# Design review: a minibinder against acetylglutamate kinase

The target was acetylglutamate kinase.

Target sequence: MKTRDMNRDWIATAATLNAALPYLQRYDDAIVVIKLGGHAMGSDEAMESFARDVVLLRQVGVNPVVVHGGGPMINAMLKKLDIQSEFVNGKRVTDVATVEVVEMVLSGVVNKRIVQEINRQGGKAVGLSGKDANLMICDQTNPDLGFVGTPTEMNPDLLRNLFAHDIIPVIAPLGAGREGETFNVNGDTAAGAIAAALKADRLLLLTDVSGVKNGEGEVLTELKAGQIREMIADGTIAGGMIPKTETALDALDNGVRAVVILDGRVDNAVLLELYTEHGAGSLIRRD

Starting binder sequence: GEEEKKALEKELEQLKRIKKYHKKALQLLFDGYLEDINEEMSKAEGEDYEELLQEKIEDSEVFNELFEIGEEYQQKEFKKLRERIKEAENS

Predicted structure:
């Protein structure tokens, strides 16, 4: 029974790859930055399916970059170590002890889990953080939050060299401070900064929602930046979607061709987004 | 023209590369399928083994069809492109 379900997954993916044939030239040598979060990180089966899709993208000529989070595993490790967190306006204050745990969990545990699965699926992945080759240099976002950073200088040449050698970068969302600090960086923010630095053809934000919804609850499949700004202003976009759509707008302003807010609960969401007419989420372009 | 012909010949080389990519990707998926079904068959006996064997036969036929569809699509695209190169030679 379990093997039967997996066999149908292999066949369904192969059928999707065939349906992709008209689109393969469009994305040949394209740079696609994928922020892995939510449901896709929640189970071994979801991770396996995601890694398979990423390997297939590389196999057909795309240059994928994976950026991840790790909040639940950070929380679990802080609890295990009996490190209590202060919160200011609902945000974790990241002191020295906390950022050391964040770095170990993100760069080690979470990062290398993703790397190993991509390698198991037949790809070549390398795990990095924003500290490697000074990929992402940050200023402190807010002194009251401690070692939380905002990217201010990006050095993406390492990533271009990895693409040239058929290597899939997997990036933990950490940055280097100008005085030797380590900064925790929001995963969406890090993915946006990396995509902007690469002038990526797509930034895919894998989420637990179906996309951007109108006032009647219907998912909008294509939007312009101006529409997003209006929907934030009138309250149609609210809550956690505000910072996510603001990240998308910033990436578009800095040269990313399109940003997609993608439902990570959909099997093969990345392949469906790139290789079908409707995709699997909300595509956002400049005006 | 000669510049148009050169651009189309570059596109032909890209199409050859993409044909190779697609075939390799389908093979990767089929190999993964075979590894999974063969592992389950190695643990099965009697009627369970025979049911898995029948499933493997049927699924392999589906993969064969997918390979054939891919080849047919690619062959049509190569034909179209070669015709465009011929037309560019005459202009």
């Amino acid at each position: 029974m379990k093997t039967r379900d997996m066999n149908r997954d292999w066949i369904a993916t192969a059928a999707t790859l065939n349906a992709a044939l008209p689109y393969l030239q469009r994305y040949d040598d394209a740079i696609v930055v994928i922020k892995l979060g939510g449901h896709a990180m929640g189970s071994d089966e979801a991770m396996e399916s995601f890694a398979r899709d990423v390997v297939l993208l590389r196999q057909v000529g795309v240059n994928p970059v994976v950026v991840h989070g790790g909040g639940p595993m950070i929380n679990a490790m802080l609890k295990k170590l009996d490190i209590q967190s202060e919160f200011v306006n609902g945000k974790r204050v990241t002191d020295v002890a906390t950022v050391e745990v964040v770095e170990m969990v993100l760069s080690g545990v979470v990062n290398k889990r993703i790397v190993q699965e991509i390698n198991r699926q037949g790809g070549k992945a390398v795990g990095l953080s924003g500290k490697d080759a000074n990929l992402m240099i940050c200023d402190q976002t807010n002194p009251d939050l401690g070692f939380v950073g905002t990217p201010t200088e990006m050095n993406p040449d390492l990533l271009r060299n990895l693409f040239a050698h058929d290597i899939i970068p997997v990036i933990a969302p950490l940055g280097a401070g100008r005085e030797g600090e380590t900064f925790n960086v929001n995963g969406d923010t890090a993915a946006g900064a990396i995509a902007a630095a690469l002038k990526a053809d797509r930034l895919l934000l894998l989420t637990d929602v179906s996309g951007v919804k109108n006032g009647e609850g219907e998912v909008l499949t294509e939007l312009k930046a101006g529409q997003i700004r209006e929907m934030i202003a009138d309250g149609t976009i609210a809550g956690g979607m505000i910072p996510k759509t603001e990240t998308a707008l910033d990436a578009l302003d800095n040269g990313v061709r399109a940003v997609v807010i993608l439902d990570g609960r959909v099997d093969n969401a990345v392949l469906l987004e790139l290789y079908t007419e409707h995709g699997a989420g909300s595509l956002i372009r400049r005006d | 023209g000669e510049e148009e012909k050169k651009a189309l010949e570059k596109e032909l080389e890209q199409l050859k590369r993409i044909k190779k990519y697609h075939k390799k990707a389908l093979q990767l998926l089929f190999d993964g399928y075979l590894e999974d079904i063969n592992e389950e068959m190695s643990k099965a006996e009697g009627e369970d083994y025979e049911e898995l064997l029948q499933e493997k036969i049927e699924d392999s036929e589906v993969f064969n069809e997918l390979f054939e569809i891919g080849e047919e699509y690619q062959q049509k695209e190569f034909k179209k492109l070669r015709e465009r190169i011929k037309e560019a030679e005459n202009s």

All structures and outcomes described here were computed by a structure prediction model rather than measured, and real binding may differ.

## 1. Y73F+Q74L

The first design changed two neighbours in the binder's second helix. Tyr73 lay against target Leu21 and Pro22, while Gln74 only grazed that leucine. For Y73F+Q74L, the model expected binding to hold, so the starting binder remained the reference, the best design so far.

Phe73 kept both partners and Leu74 settled against target Leu21, but binder Gln14 lost its hydrogen bonds to target Gln25 and Asp28, and binder His22 left target Leu24. The tyrosine hydroxyl may have been dispensable, although gains and losses could also have cancelled.

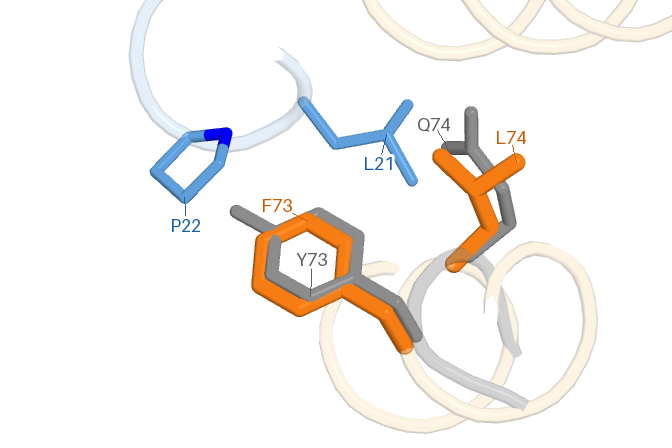
Y73F+Q74L beside target Leu21 and Pro22, with old side chains in gray, new ones in orange and target residues in blue. Dashes in these pictures mark polar contacts in a single prediction; a bond that most other predictions lack is treated as absent in the text.

## 2. L66Y

Leu66, in the binder's second helix, rested on target Ala14, Ala15 and Asn18, with a backbone hydrogen bond to the asparagine. The binder with L66Y was predicted to bind the target more avidly than the reference, and the swap was carried forward.

Tyr66 kept the same contacts, and binder Ile18 gained one with target Asp28. Alanines leave a helix surface fairly flat, and a broad aromatic ring may have covered this patch more fully than leucine did.

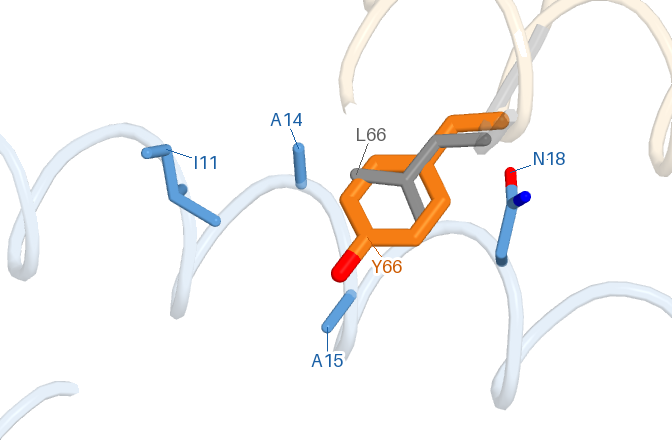
L66Y with target Ile11, Ala14, Ala15 and Asn18.

## 3. E40L

Glu40, late in the binder's first helix, touched target Thr3 and hydrogen-bonded to it. In this binder, E40L sharply reduced predicted binding, and the swap was dropped.

The model could no longer place the binder reliably, so no new contacts could be read. Leucine's side chain cannot hydrogen-bond to a threonine hydroxyl, which suggested that a polar anchor had been lost, though that alone may not explain so large a fall.

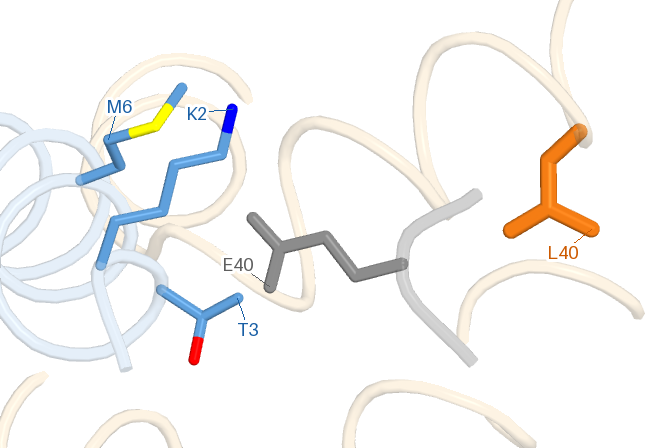
E40L laid onto the reference's pose, with target Lys2, Thr3 and Met6.

## 4. Y73W

This design put tryptophan in place of binder Tyr73, the ring lying against target Leu21 and Pro22. By the prediction, Y73W left the binder holding the target less tightly, so tyrosine stayed.

Trp73 met the same target residues, and the contacts did not explain the decline. Since phenylalanine had been tolerated in design 1, the larger indole may have fitted less well than a single ring.

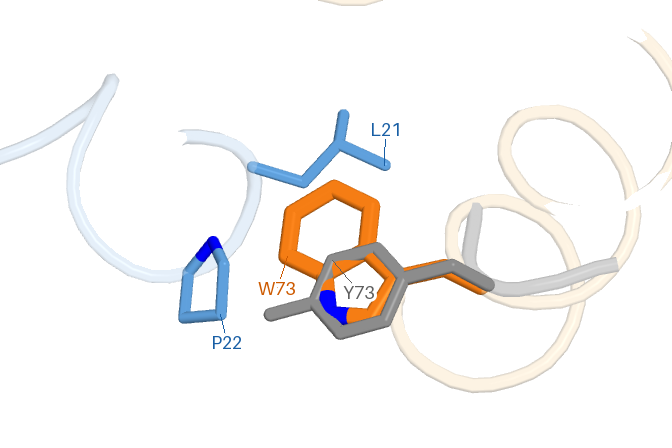
Y73W next to target Leu21 and Pro22.

## 5. Q14Y

Gln14, in the binder's first helix, lay against target Gln25 and the loop residue Asp28, hydrogen-bonding to both, including the backbone of Gln25. For Q14Y, the model expected binding to fall, and the reference stood.

Tyr14 still touched target Gln25 but made none of those bonds. Binder Ile18 also lost target Asp28, and binder His22 lost target Leu24. A flexible amide, able to donate and accept hydrogen bonds, probably suited this polar patch better than a bulky ring.

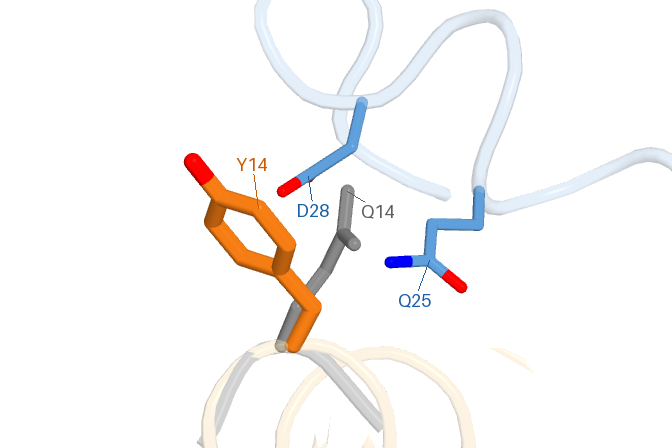
Q14Y with target Gln25 and Asp28.

## 6. Y21N

Tyr21, further along the binder's first helix, leaned on target Gln59, Val60 and Gly61. With Y21N, the binder was expected to bind far more avidly than the reference. This design, carrying L66Y+Y21N, took its place.

Asn21 stayed against target Gln59 and Val60 but no longer reached Gly61. Binder Glu11 gained a hydrogen bond to target Gln25, while binder Gln14 lost its bond to that residue's backbone. These modest shifts did not account for so large a gain. Possibly the tyrosine had crowded the site, and a smaller polar residue let the helix seat better.

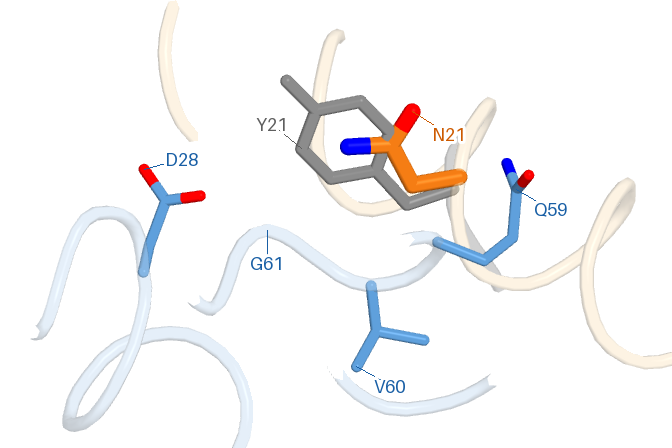
Y21N with target Asp28, Gln59, Val60 and Gly61.

## 7. Y33F+E40D

Both swaps fell in the binder's first helix, where Tyr33 contacted target Asn7 and Trp10, and Glu40 hydrogen-bonded to target Thr3. In this binder, Y33F+E40D reduced modelled binding, and neither swap was kept.

Phe33 retained target Trp10 but lost Asn7, and Asp40 found no stable partner. Binder His22 gained a hydrogen bond to the backbone of target Leu17. Removing a hydroxyl and shortening an acid likely cost reach at both positions, but their shares of the loss could not be separated.

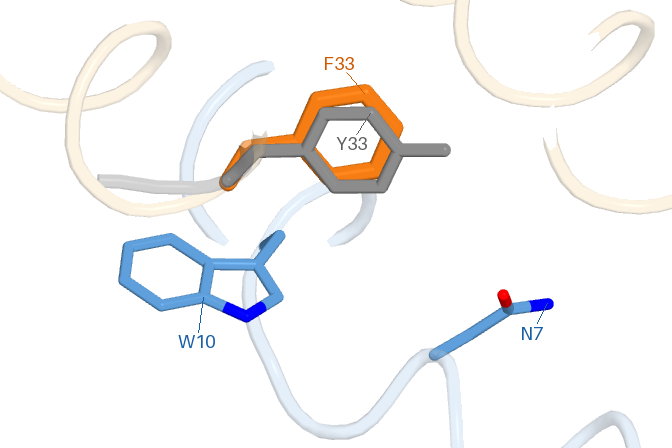
Y33F beside target Asn7 and Trp10.

## 8. I69E

Ile69, in the binder's second helix, made only glancing contact with target Asn18. According to the model, I69E left the binder holding the target about as tightly, and the reference was unchanged.

Glu69 formed a hydrogen bond to target Asn18. At the rim of an interface such a bond competes with water, which may be why it brought no clear benefit.

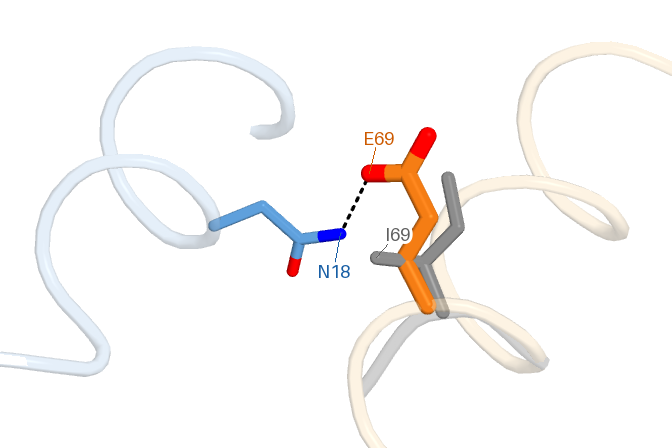
I69E and target Asn18.

## 9. Y33I

Binder Tyr33, whose side chain met target Asn7 and Trp10, was exchanged for the shorter, branched isoleucine. For Y33I, the model expected binding to drop, so tyrosine was retained.

Ile33 touched only target Trp10. Binder Asp59 and Val62 also came against that tryptophan, and binder His22 bonded to the backbone of target Leu17. However, binder Asp36 lost its hydrogen bond to target Trp10, and binder Ile18 and Leu29 parted from target Asp28 and Leu56, respectively. Both replacements for Tyr33 had now given up target Asn7, suggesting that tyrosine's full length mattered.

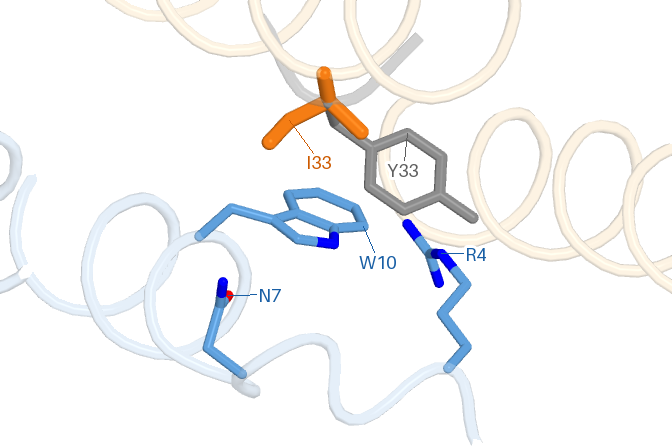
Y33I with target Arg4, Asn7 and Trp10.

## 10. I69L

This design replaced binder Ile69, at the fringe of target Asn18, with its isomer leucine. The binder with I69L was predicted to bind about as avidly as the reference, and the swap was not adopted.

Leu69 likewise only brushed target Asn18. With both an acid and another hydrophobic residue making little difference, the position appeared peripheral.

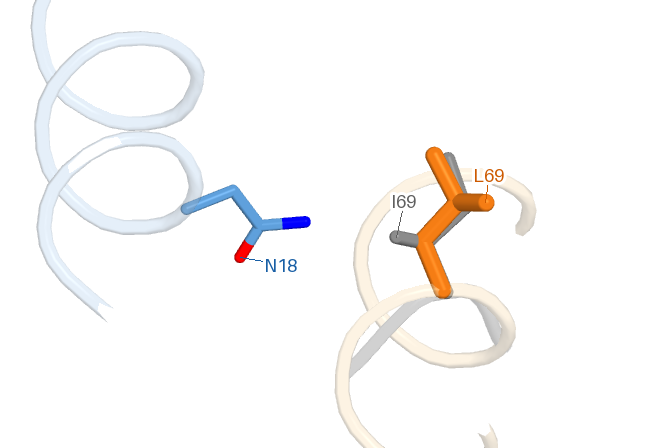
I69L beside target Asn18.

## 11. L28M+G70A

Leu28, in the binder's first helix, rested on target Gln59, while Gly70, in its second, scarcely reached target Asn18 and Leu21. In this binder, L28M+G70A boosted predicted binding, and both swaps joined the reference.

Met28 stayed on target Gln59, and Ala70 sat against target Leu21, as binder Gln74 now did too. Binder Leu15 met target Gln25, and binder His22 hydrogen-bonded to the backbone of target Leu17. Alanine may have filled a small gap and steadied its helix, and flexible methionine may have fitted more easily, but neither swap was tested alone.

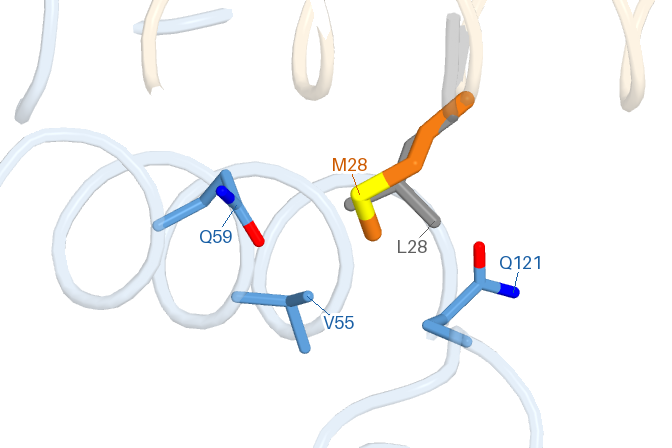
L28M with target Val55, Gln59 and Gln121.

## 12. E11L

Glu11, early in the binder's first helix, hydrogen-bonded to target Gln25. As modelled, E11L left the binder gripping the target about as tightly, so glutamate remained.

Leu11 only skimmed target Gln25, and binder Glu55 lost its hydrogen bond to target Asn7. The Glu11 bond therefore seemed to contribute little, making it an unlikely explanation for the gain in design 6.

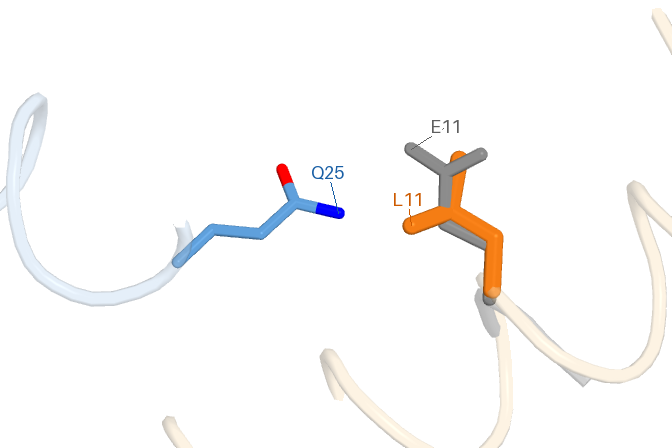
E11L next to target Gln25.

## 13. A25G+A70G

Two binder alanines became glycine: Ala25, in the first helix against target Leu17 and Gln59, and Ala70, in the second against target Leu21. For A25G+A70G, the model expected binding to weaken, and both alanines were kept.

Gly25 made only faint contact with target Leu17, Leu56 and Gln59, as did Gly70 with target Asn18 and Leu21. Binder Met28 shifted from target Gln59 to Leu56, and the contacts that binder Leu15 and His22 had gained in design 11 disappeared. Looser packing and glycine's poor helix propensity were plausible causes, though neither position could be singled out.

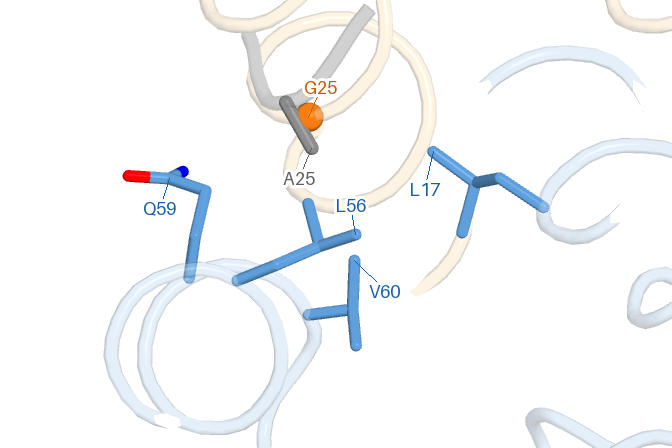
A25G with target Leu17, Leu56, Gln59 and Val60.

## 14. G32I

Gly32, in the binder's first helix, lay just within reach of target Trp10. The binder with G32I was expected to bind less avidly than the reference, and the swap was set aside.

Ile32 pressed against target Trp10, but binder Tyr33 and Phe63 both lost contact with that ring, and binder Glu55 lost its bond to target Asn7. The added bulk apparently displaced better aromatic packing.

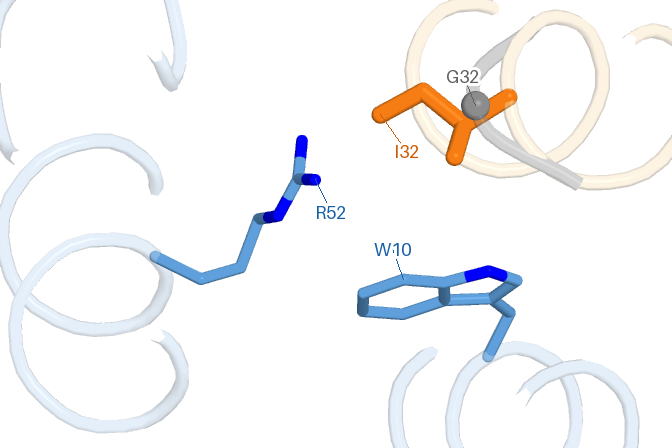
G32I with target Trp10 and Arg52.

## The final design and what the target wants

The best binder overall was design 11, carrying Y21N+L28M+L66Y+G70A. It was predicted to bind far better than the starting binder, and the model was confident of its interface.

Final sequence: GEEEKKALEKELEQLKRIKKNHKKALQMLFDGYLEDINEEMSKAEGEDYEELLQEKIEDSEVFNEYFEIAEEYQQKEFKKLRERIKEAENS

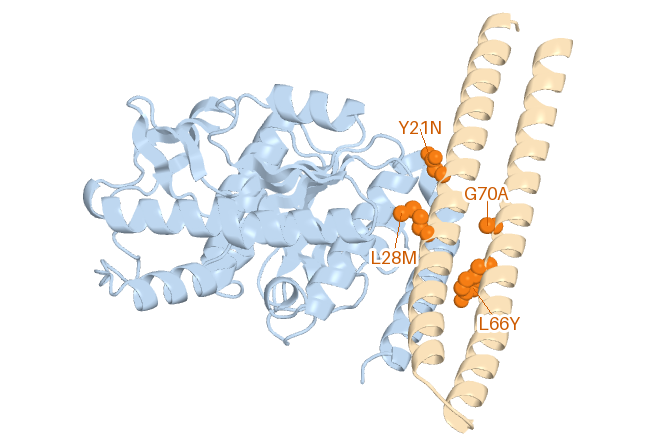
The whole final complex, with the target in pale blue, the binder in pale orange and side chains that differ from the start as orange spheres.

The predictions favored hydrophobic cover along the target's N-terminal helical stretch. Binder Leu29, Tyr33 and Phe63 gathered around target Trp10, binder Tyr66 covered target Ala14 and Ala15, and binder Ala70 and Tyr73 met target Leu21. Among the residues tried, tyrosine did best at binder positions 33 and 66, and a single ring at 73. Leu29 and Phe63 were never varied.

At either end of this strip, the model preferred hydrogen-bonding side chains with enough reach: binder Gln14 for target Gln25 and Asp28, and binder Glu40 for target Thr3. In between, it favored small binder residues, with asparagine at 21 and glycine at 32. Alanine at 25 and 70 and methionine at 28 were supported only by paired swaps, while positions 11 and 69 tolerated both acidic and hydrophobic residues.

The predictions argued against bulk at binder positions 21 and 32, tryptophan at 73, shorter side chains at 33, glycine at 25 and 70 together, and giving up the polar contacts at 14 and 40.